# Reading a nanobody interface on a bacterial aminopeptidase

The target is an aminopeptidase from Gammaproteobacteria, or possibly one domain of it.

Target sequence: MRKDKQKVIGEPMSDEQVAAFLNARPYADESVEQHILTRAYRGLRIEDFERFLVMFKAEGYDLNATDREGKTFLDTVRQHSRGEEYVAALEAAGAR

Starting nanobody (VHH): EVQLVESGGGLVQAGGSLRLSCAASGRTSLILEMGWFRQAPGKERTFVARIGLYSGKTYYADSVKGRFTISRDNAKNTVYLQMNSLKPEDTAIYYCAALVLVGGLTLETYWGQGTQVTVSS

The two are predicted to dock like this:
């Protein structure tokens, strides 16, 4: 199973395109926060991810919500090679 | 740019109810939170309630918990404040506020014009 962060390549997203990630909802009994964070991490360049985190927090979502195994999203990203920028952004936003 | 228009204020007897509306227009996709503040004569503007427009999460001032309910209708870009069991102390100008991403990592608050609520004893 691959654990590396895939480089997201392309033009910067508009603020509206970034905000659209906040609408993602899990199908199963997954945490809403975990689902949204996962979609944003996979789909956003680091600069867009930083803006997303501002929006995510402003909505009152819990950046430290845990998955079914008790792991925060930051725990998951720390296991990925090439995820250092995203780890830094999450920590700056107050993730644990 | 975001514009906010409040409606629904008026005169009501103590124990009564009112419903305030705030309609947003402009770049509404960048509104992250909307809410209500109020200002009584001679007093500072104080927080009443807020709701995340994507999350639906709500927060209330202690003085209104259990009496006021904030809700949203995202299709109409409108939030509502249902005010029940009104007291004379609730008399104030009620202002709609929106927390908006305006560029980079910067959030700004936009304000409506206010709507008067008067609760007579």
């Amino acid at each position: 199973m691959r654990k590396d962060k895939q480089k997201v390549i392309g033009e910067p997203m508009s603020d509206e395109q970034v905000a659209a990630f906040l609408n993602a909802r899990p199908y199963a009994d997954e945490s809403v926060e975990q689902h949204i964070l996962t979609r944003a991490y996979r789909g956003l360049r680091i600069e867009d991810f930083e803006r997303f985190l501002v929006m995510f927090k402003a909505e009152g979502y819990d950046l430290n919500a845990t998955d079914r195994e008790g792991k925060t999203f930051l725990d998951t990203v720390r296991q990925h090679s090439r995820g250092e920028e995203y780890v830094a952004a999450l920590e700056a936003a107050g993730a644990r | 740019e975001v514009q906010l228009v409040e409606s629904g204020g008026g005169l009501v007897q103590a124990g009564g109810s009112l419903r305030l509306s705030c309609a947003a227009s402009g770049r509404t996709s960048l509104i992250l939170e909307m809410g209500w503040f109020r200002q009584a004569p001679g007093k500072e503007r104080t927080f009443v309630a807020r709701i995340g427009l994507y999350s639906g999460k709500t927060y209330y001032a202690d003085s209104v918990k259990g009496r006021f309910t904030i809700s949203r209708d995202n299709a109409k870009n409108t939030v509502y404040l249902q005010m029940n069991s009104l007291k004379p102390e609730d008399t104030a100008i009620y202002y709609c506020a929106a927390l908006v991403l305006v560029g980079g990592l910067t959030l700004e608050t936009y304000w409506g014009q206010g709507t008067q609520v008067t609760v007579s004893s």

The site is mostly helical. It combines a nonpolar patch at target Val54, Met55 and Ala58 with the acidic target residues Asp15, Glu16 and Glu59, and extends into neighbouring loops.

Numbering is sequential along each chain and follows no antibody scheme. Residues belong to the nanobody unless marked as the target's. Every structure and outcome here is computed, and none is measured. Each trial edits the baseline, meaning the best design so far.

## CDR3 and the nonpolar patch

Trial 1. Does Leu99Phe leave predicted binding better or worse than the baseline?

Result: Worse. Leu99 in CDR3 only grazes target Ala58, and with phenylalanine the nanobody has no reliable placement. A rigid ring may fit poorly here, though no contact shows this.

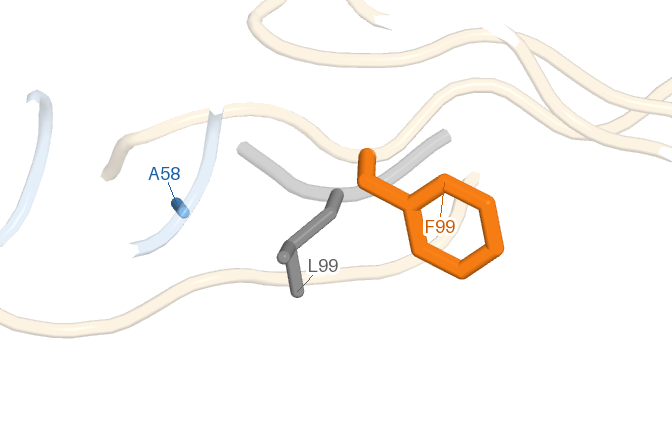
Leu99Phe beside target Ala58, with the old side chain in gray, the new one in orange and the target residue in blue. Here and below, any dashes link polar atoms that lie close in one sampled model; the text counts only contacts that most of the models share.

Trial 2. Is Leu107Trp predicted to be deleterious to binding?

Result: Yes, severely. Leu107 in CDR3 rests against target Val54, whereas the tryptophan variant yields no trustworthy complex. The large indole may be too bulky for this spot.

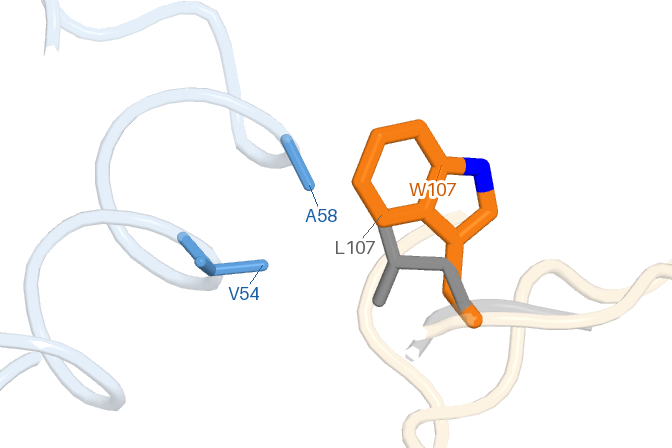
Leu107Trp, overlaid on the earlier design's pose, with target Val54 and Ala58.

## Around target Ala58, Glu59 and Met55

Trial 3. Would Glu33Lys/Tyr54Arg likely compromise the nanobody's hold on the target?

Result: Unlikely; the hold is predicted to tighten, and this becomes the baseline. Tyr54 in CDR2 lies against target Ala19, Leu22, Asn23 and Glu59. Arginine gives up target Ala19 but keeps the backbone hydrogen bonds to target Arg25 and Glu59, adding a hydrogen bond to target Asn23 and a salt bridge to target Glu59. Ser55 loses a hydrogen bond to that glutamate.

In CDR1, Glu33 skims target Ala58 and Glu59, while Lys33 skims only the alanine. Both edits plausibly suit an acidic neighbourhood, but neither can take the credit alone.

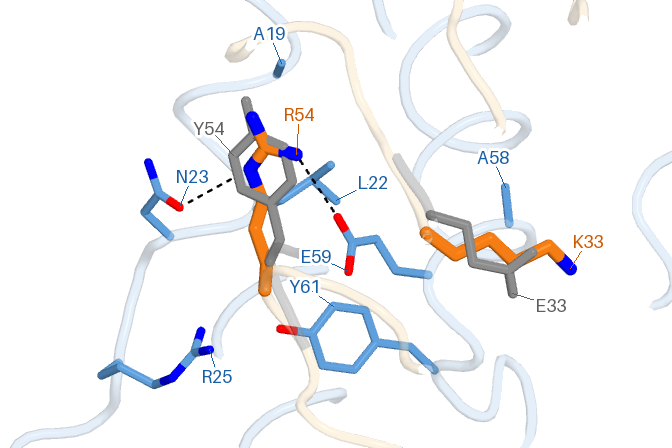
Glu33Lys/Tyr54Arg with target Ala19, Leu22, Asn23, Arg25, Ala58, Glu59 and Tyr61.

Trial 4. Is modelled binding better or worse with Leu99Met?

Result: Better, and Met99 is carried forward. Leucine brushes target Ala58 and methionine makes no lasting target contact, so the contacts do not explain the gain. A flexible chain may settle into CDR3 more easily than leucine or phenylalanine.

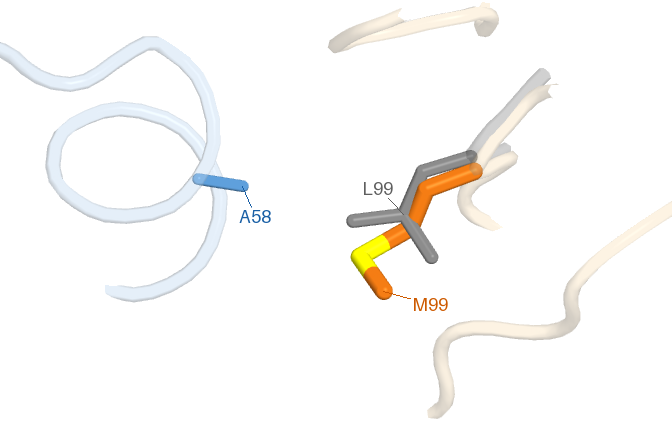
Leu99Met with target Ala58.

Trial 5. Is Leu101Tyr expected to be deleterious to binding?

Result: No; it is predicted to be advantageous and joins the baseline. Leu101 in CDR3 touches target Asp15 and Met55. Tyrosine keeps both and also reaches target Arg51 and Val54, while Leu32 gains contact with target Glu59. A broad ring with a polar tip probably suits this boundary between nonpolar and charged surface.

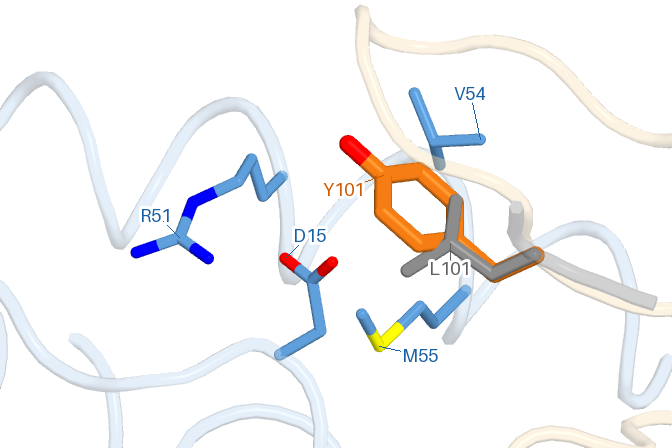
Leu101Tyr with target Asp15, Arg51, Val54 and Met55.

## CDR1, CDR2 and the target's acidic residues

Trial 6. Would Gly52Asp likely weaken the nanobody's hold?

Result: Yes, the predicted hold is far weaker. Gly52 in CDR2 sits just within reach of target Glu59, and the aspartate variant cannot be placed reliably. Crowding and repulsion between carboxylates are both plausible causes.

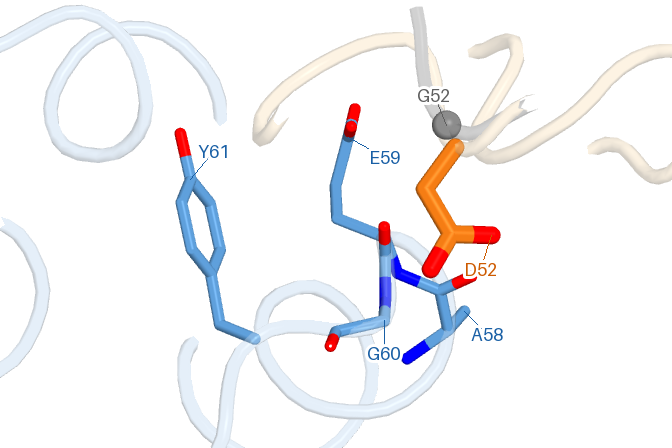
Gly52Asp, overlaid on the earlier design's pose, with target Ala58, Glu59, Gly60 and Tyr61.

Trial 7. Does Ser29Asp make predicted binding better or worse?

Result: Neither; it looks about equal, and the baseline keeps serine. Both side chains at this CDR1 position only skim target Glu16 and Ala19, perhaps too lightly for the charge to matter.

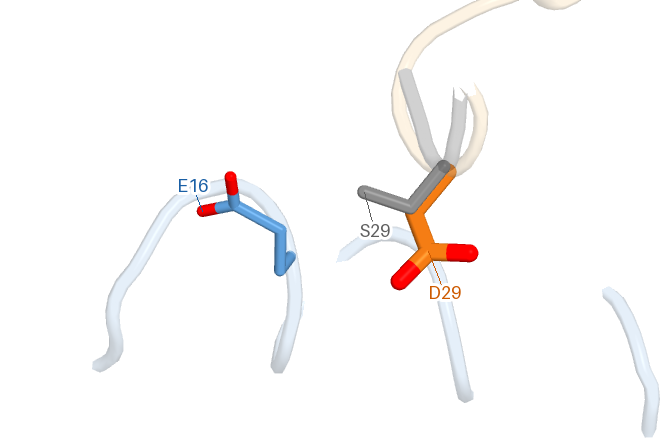
Ser29Asp with target Glu16.

Trial 8. Is Ser55Tyr deleterious to modelled binding?

Result: Yes, deleterious. Ser55 in CDR2 nestles against target Glu59 and Tyr61, and its hydroxyl bonds to the glutamate's backbone. Tyrosine keeps the main-chain hydrogen bond but loses the side-chain one, lying against target Gly60 and Tyr61. Lys57 also loses a salt bridge that it makes to target Glu33 in the baseline. A new contact between Leu107 and target Ala58 apparently cannot compensate.

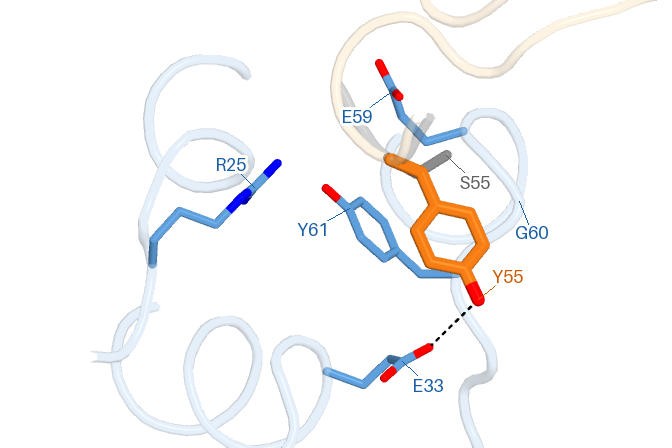
Ser55Tyr with target Arg25, Glu33, Glu59, Gly60 and Tyr61.

## CDR1 and CDR3 across the helices

Trial 9. Would Leu32Tyr/Lys33Glu likely compromise the hold?

Result: Yes, a large loss is predicted. Leu32 sits against target Met55, Ala58 and Glu59, and Lys33 grazes target Ala58. The variant has no dependable placement. Added bulk, restored negative charge or both could be responsible.

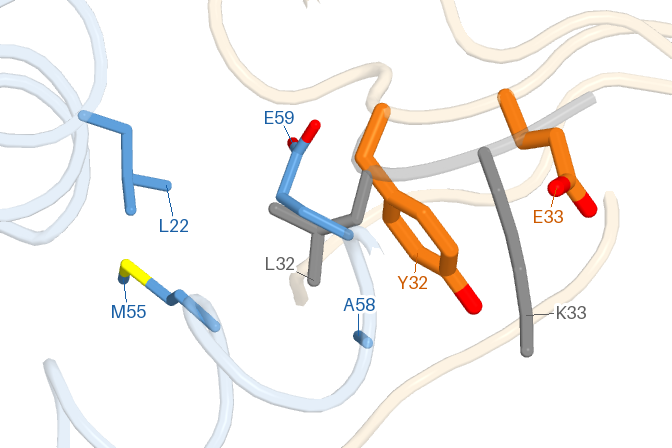
Leu32Tyr/Lys33Glu with target Leu22, Met55, Ala58 and Glu59.

Trial 10. Is the nanobody predicted to bind better or worse with Leu30Tyr?

Result: Far worse. Either side chain contacts target Asp15 and Glu16, but with tyrosine Arg27 loses its salt bridge to target Glu16, and Arg54 its hydrogen bond to target Asn23. The ring may shift the nanobody enough to disturb these polar links.

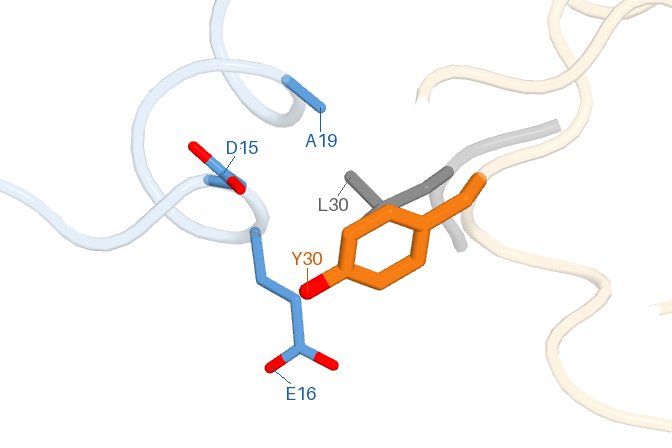
Leu30Tyr with target Asp15, Glu16 and Ala19.

Trial 11. Is Ile31Ala/Met99Leu deleterious to computed binding?

Result: No, it appears neutral, and the baseline stands. Position 31 grazes target Glu59 as either residue, and Leu99 regains a faint touch on target Ala58. Since methionine outperforms leucine in trial 4, the edits might offset each other, but Ile31Ala is not tested alone.

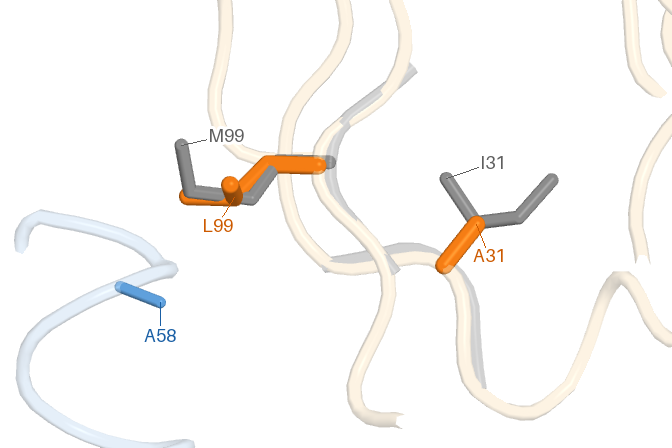
Ile31Ala/Met99Leu with target Ala58.

Trial 12. Would Leu32Tyr alone likely loosen the hold?

Result: Yes, the predicted hold is far looser. Leucine's fit against target Met55, Ala58 and Glu59 gives way to an uncertain complex, probably because the ring lacks room. This edit is enough to account for the loss in trial 9, leaving the effect of Lys33Glu unknown.

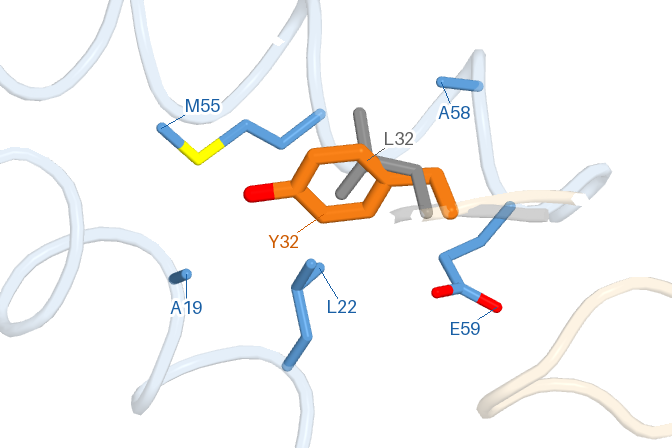
Leu32Tyr with target Ala19, Leu22, Met55, Ala58 and Glu59.

Trial 13. Does Leu32Ile/Tyr101Val leave predicted binding better or worse?

Result: Far worse. Isoleucine keeps leucine's partners, while Val101 keeps target Asp15 and Met55 but loses target Arg51 and Val54. Valine's short reach is a likely contributor, although altered branching at position 32 may also matter.

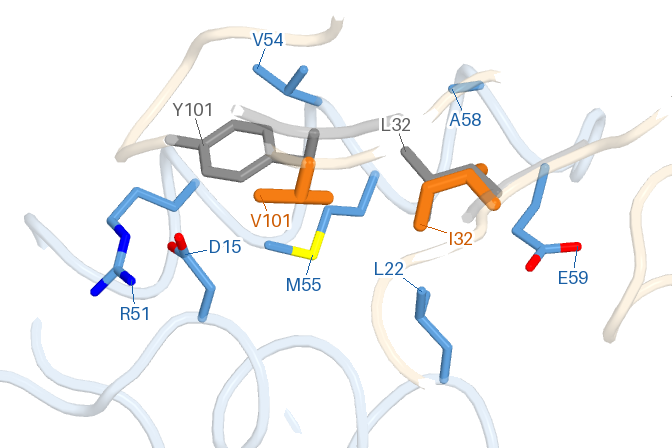
Leu32Ile/Tyr101Val with target Asp15, Leu22, Arg51, Val54, Met55, Ala58 and Glu59.

Trial 14. Is Tyr101Arg predicted to be deleterious to binding?

Result: Yes, strongly. Arginine forms a salt bridge with target Asp15, but loses tyrosine's contact with target Val54 and brings positive charge close to target Arg51. Repulsion and poorer packing seem to outweigh the new ion pair.

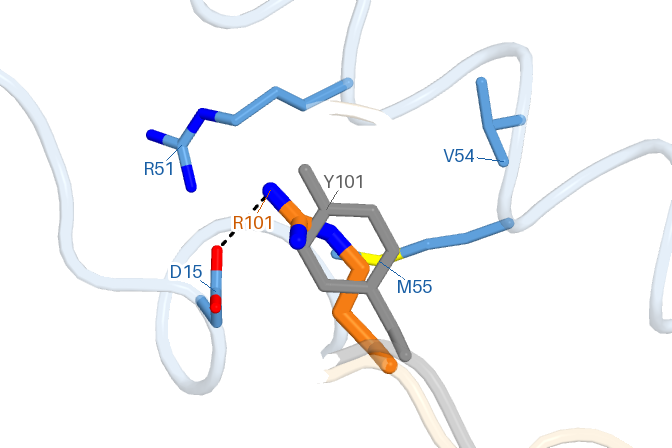
Tyr101Arg with target Asp15, Arg51, Val54 and Met55.

Trial 15. Would Leu32Asp likely compromise the hold?

Result: Yes, the expected loss is large, and no credible complex emerges. Aspartate would put a charge where leucine covers target Met55 and Ala58, next to acidic target Glu59. Taken with the tyrosine variant, this suggests that both size and nonpolar character matter.

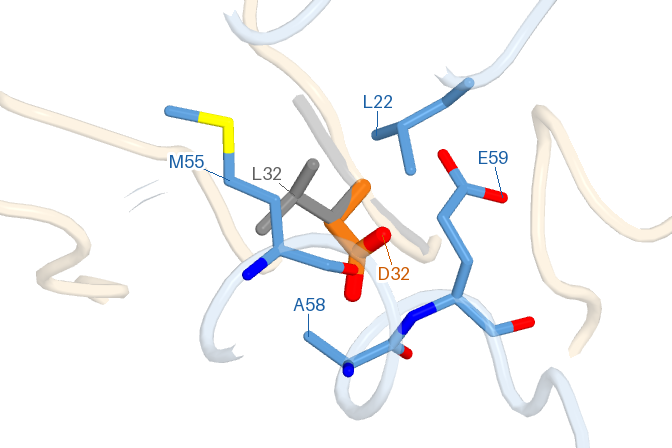
Leu32Asp, overlaid on the earlier design's pose, with target Leu22, Met55, Ala58 and Glu59.

## The rim and the target's Gly60–Tyr61 loop

Trial 16. Is modelled binding better or worse with Ser29Lys?

Result: Neither; it is about equal, so serine stays. Lysine leans on target Glu16, which serine only skims, but forms no salt bridge. Leu107 also picks up target Ala58. Position 29 seems tolerant of either charge.

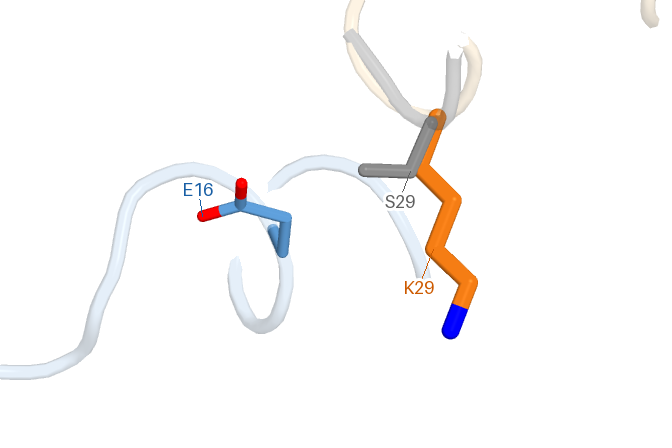
Ser29Lys with target Glu16.

Trial 17. Is Lys57Gly/Leu107Tyr deleterious to predicted binding?

Result: Yes, severely. Glycine removes Lys57's salt bridge to target Glu33 and its contact with target Gly60. Tyr107 keeps target Val54 and adds target Ala58. Ser55 gains a backbone hydrogen bond to target Tyr61 but stops packing against target Glu59, and Tyr101 loses target Arg51. The missing charge, a looser CDR2 or bulk at position 107 could each contribute.

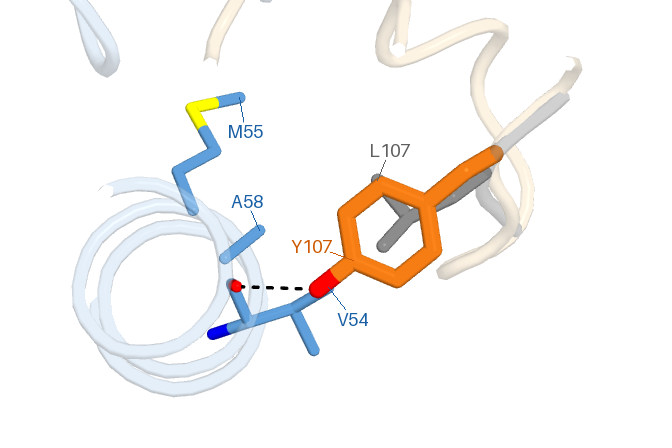
Leu107Tyr with target Val54, Met55 and Ala58.

Trial 18. Would Ser55Leu likely weaken the hold?

Result: Yes, the modelled hold is far weaker. Leucine touches only target Tyr61, losing serine's hydrogen bonds to target Glu59. As with tyrosine, Lys57's salt bridge disappears while Leu107 gains target Ala58. Tyrosine's retained backbone bond may explain its milder penalty.

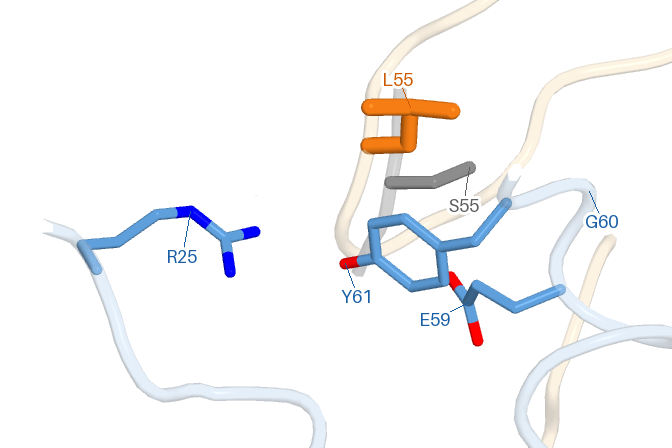
Ser55Leu with target Arg25, Glu59, Gly60 and Tyr61.

## The whole interface

The best design carries Glu33Lys/Tyr54Arg/Leu99Met/Leu101Tyr. It is predicted to bind far better than the starting nanobody, and its interface is modelled with confidence.

Final sequence: EVQLVESGGGLVQAGGSLRLSCAASGRTSLILKMGWFRQAPGKERTFVARIGLRSGKTYYADSVKGRFTISRDNAKNTVYLQMNSLKPEDTAIYYCAAMVYVGGLTLETYWGQGTQVTVSS

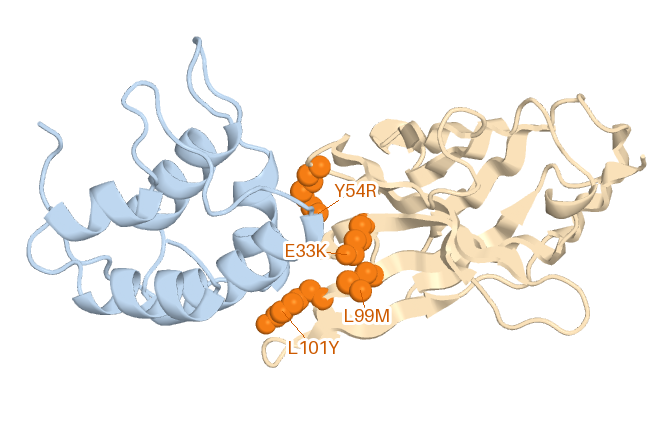
The final complex, with the target in pale blue, the nanobody in pale orange and side chains that differ from the start as orange spheres.

The predictions favor a CDR2 that grips target Glu59 through the backbone of Leu53, the charge of Arg54 and the small hydroxyl side chain of Ser55, with Lys57 pairing with target Glu33. The benefit of Arg54 is seen only together with Lys33.

Across the helices, they favor medium-sized nonpolar leucines at positions 30, 32 and 107, and a tyrosine at 101 spanning target Asp15, Arg51, Val54 and Met55. Flexible methionine is favored at 99 despite having no steady contact. Arg27 pairs with target Glu16 and Leu105 covers target Glu50, Arg51 and Val54, though neither is varied. Position 29 is permissive.

The predictions disfavor aromatic bulk at 30, 32, 99 and probably 107, larger side chains at 55, aspartate at 32 or 52 near target Glu59, and positive charge at 101 beside target Arg51.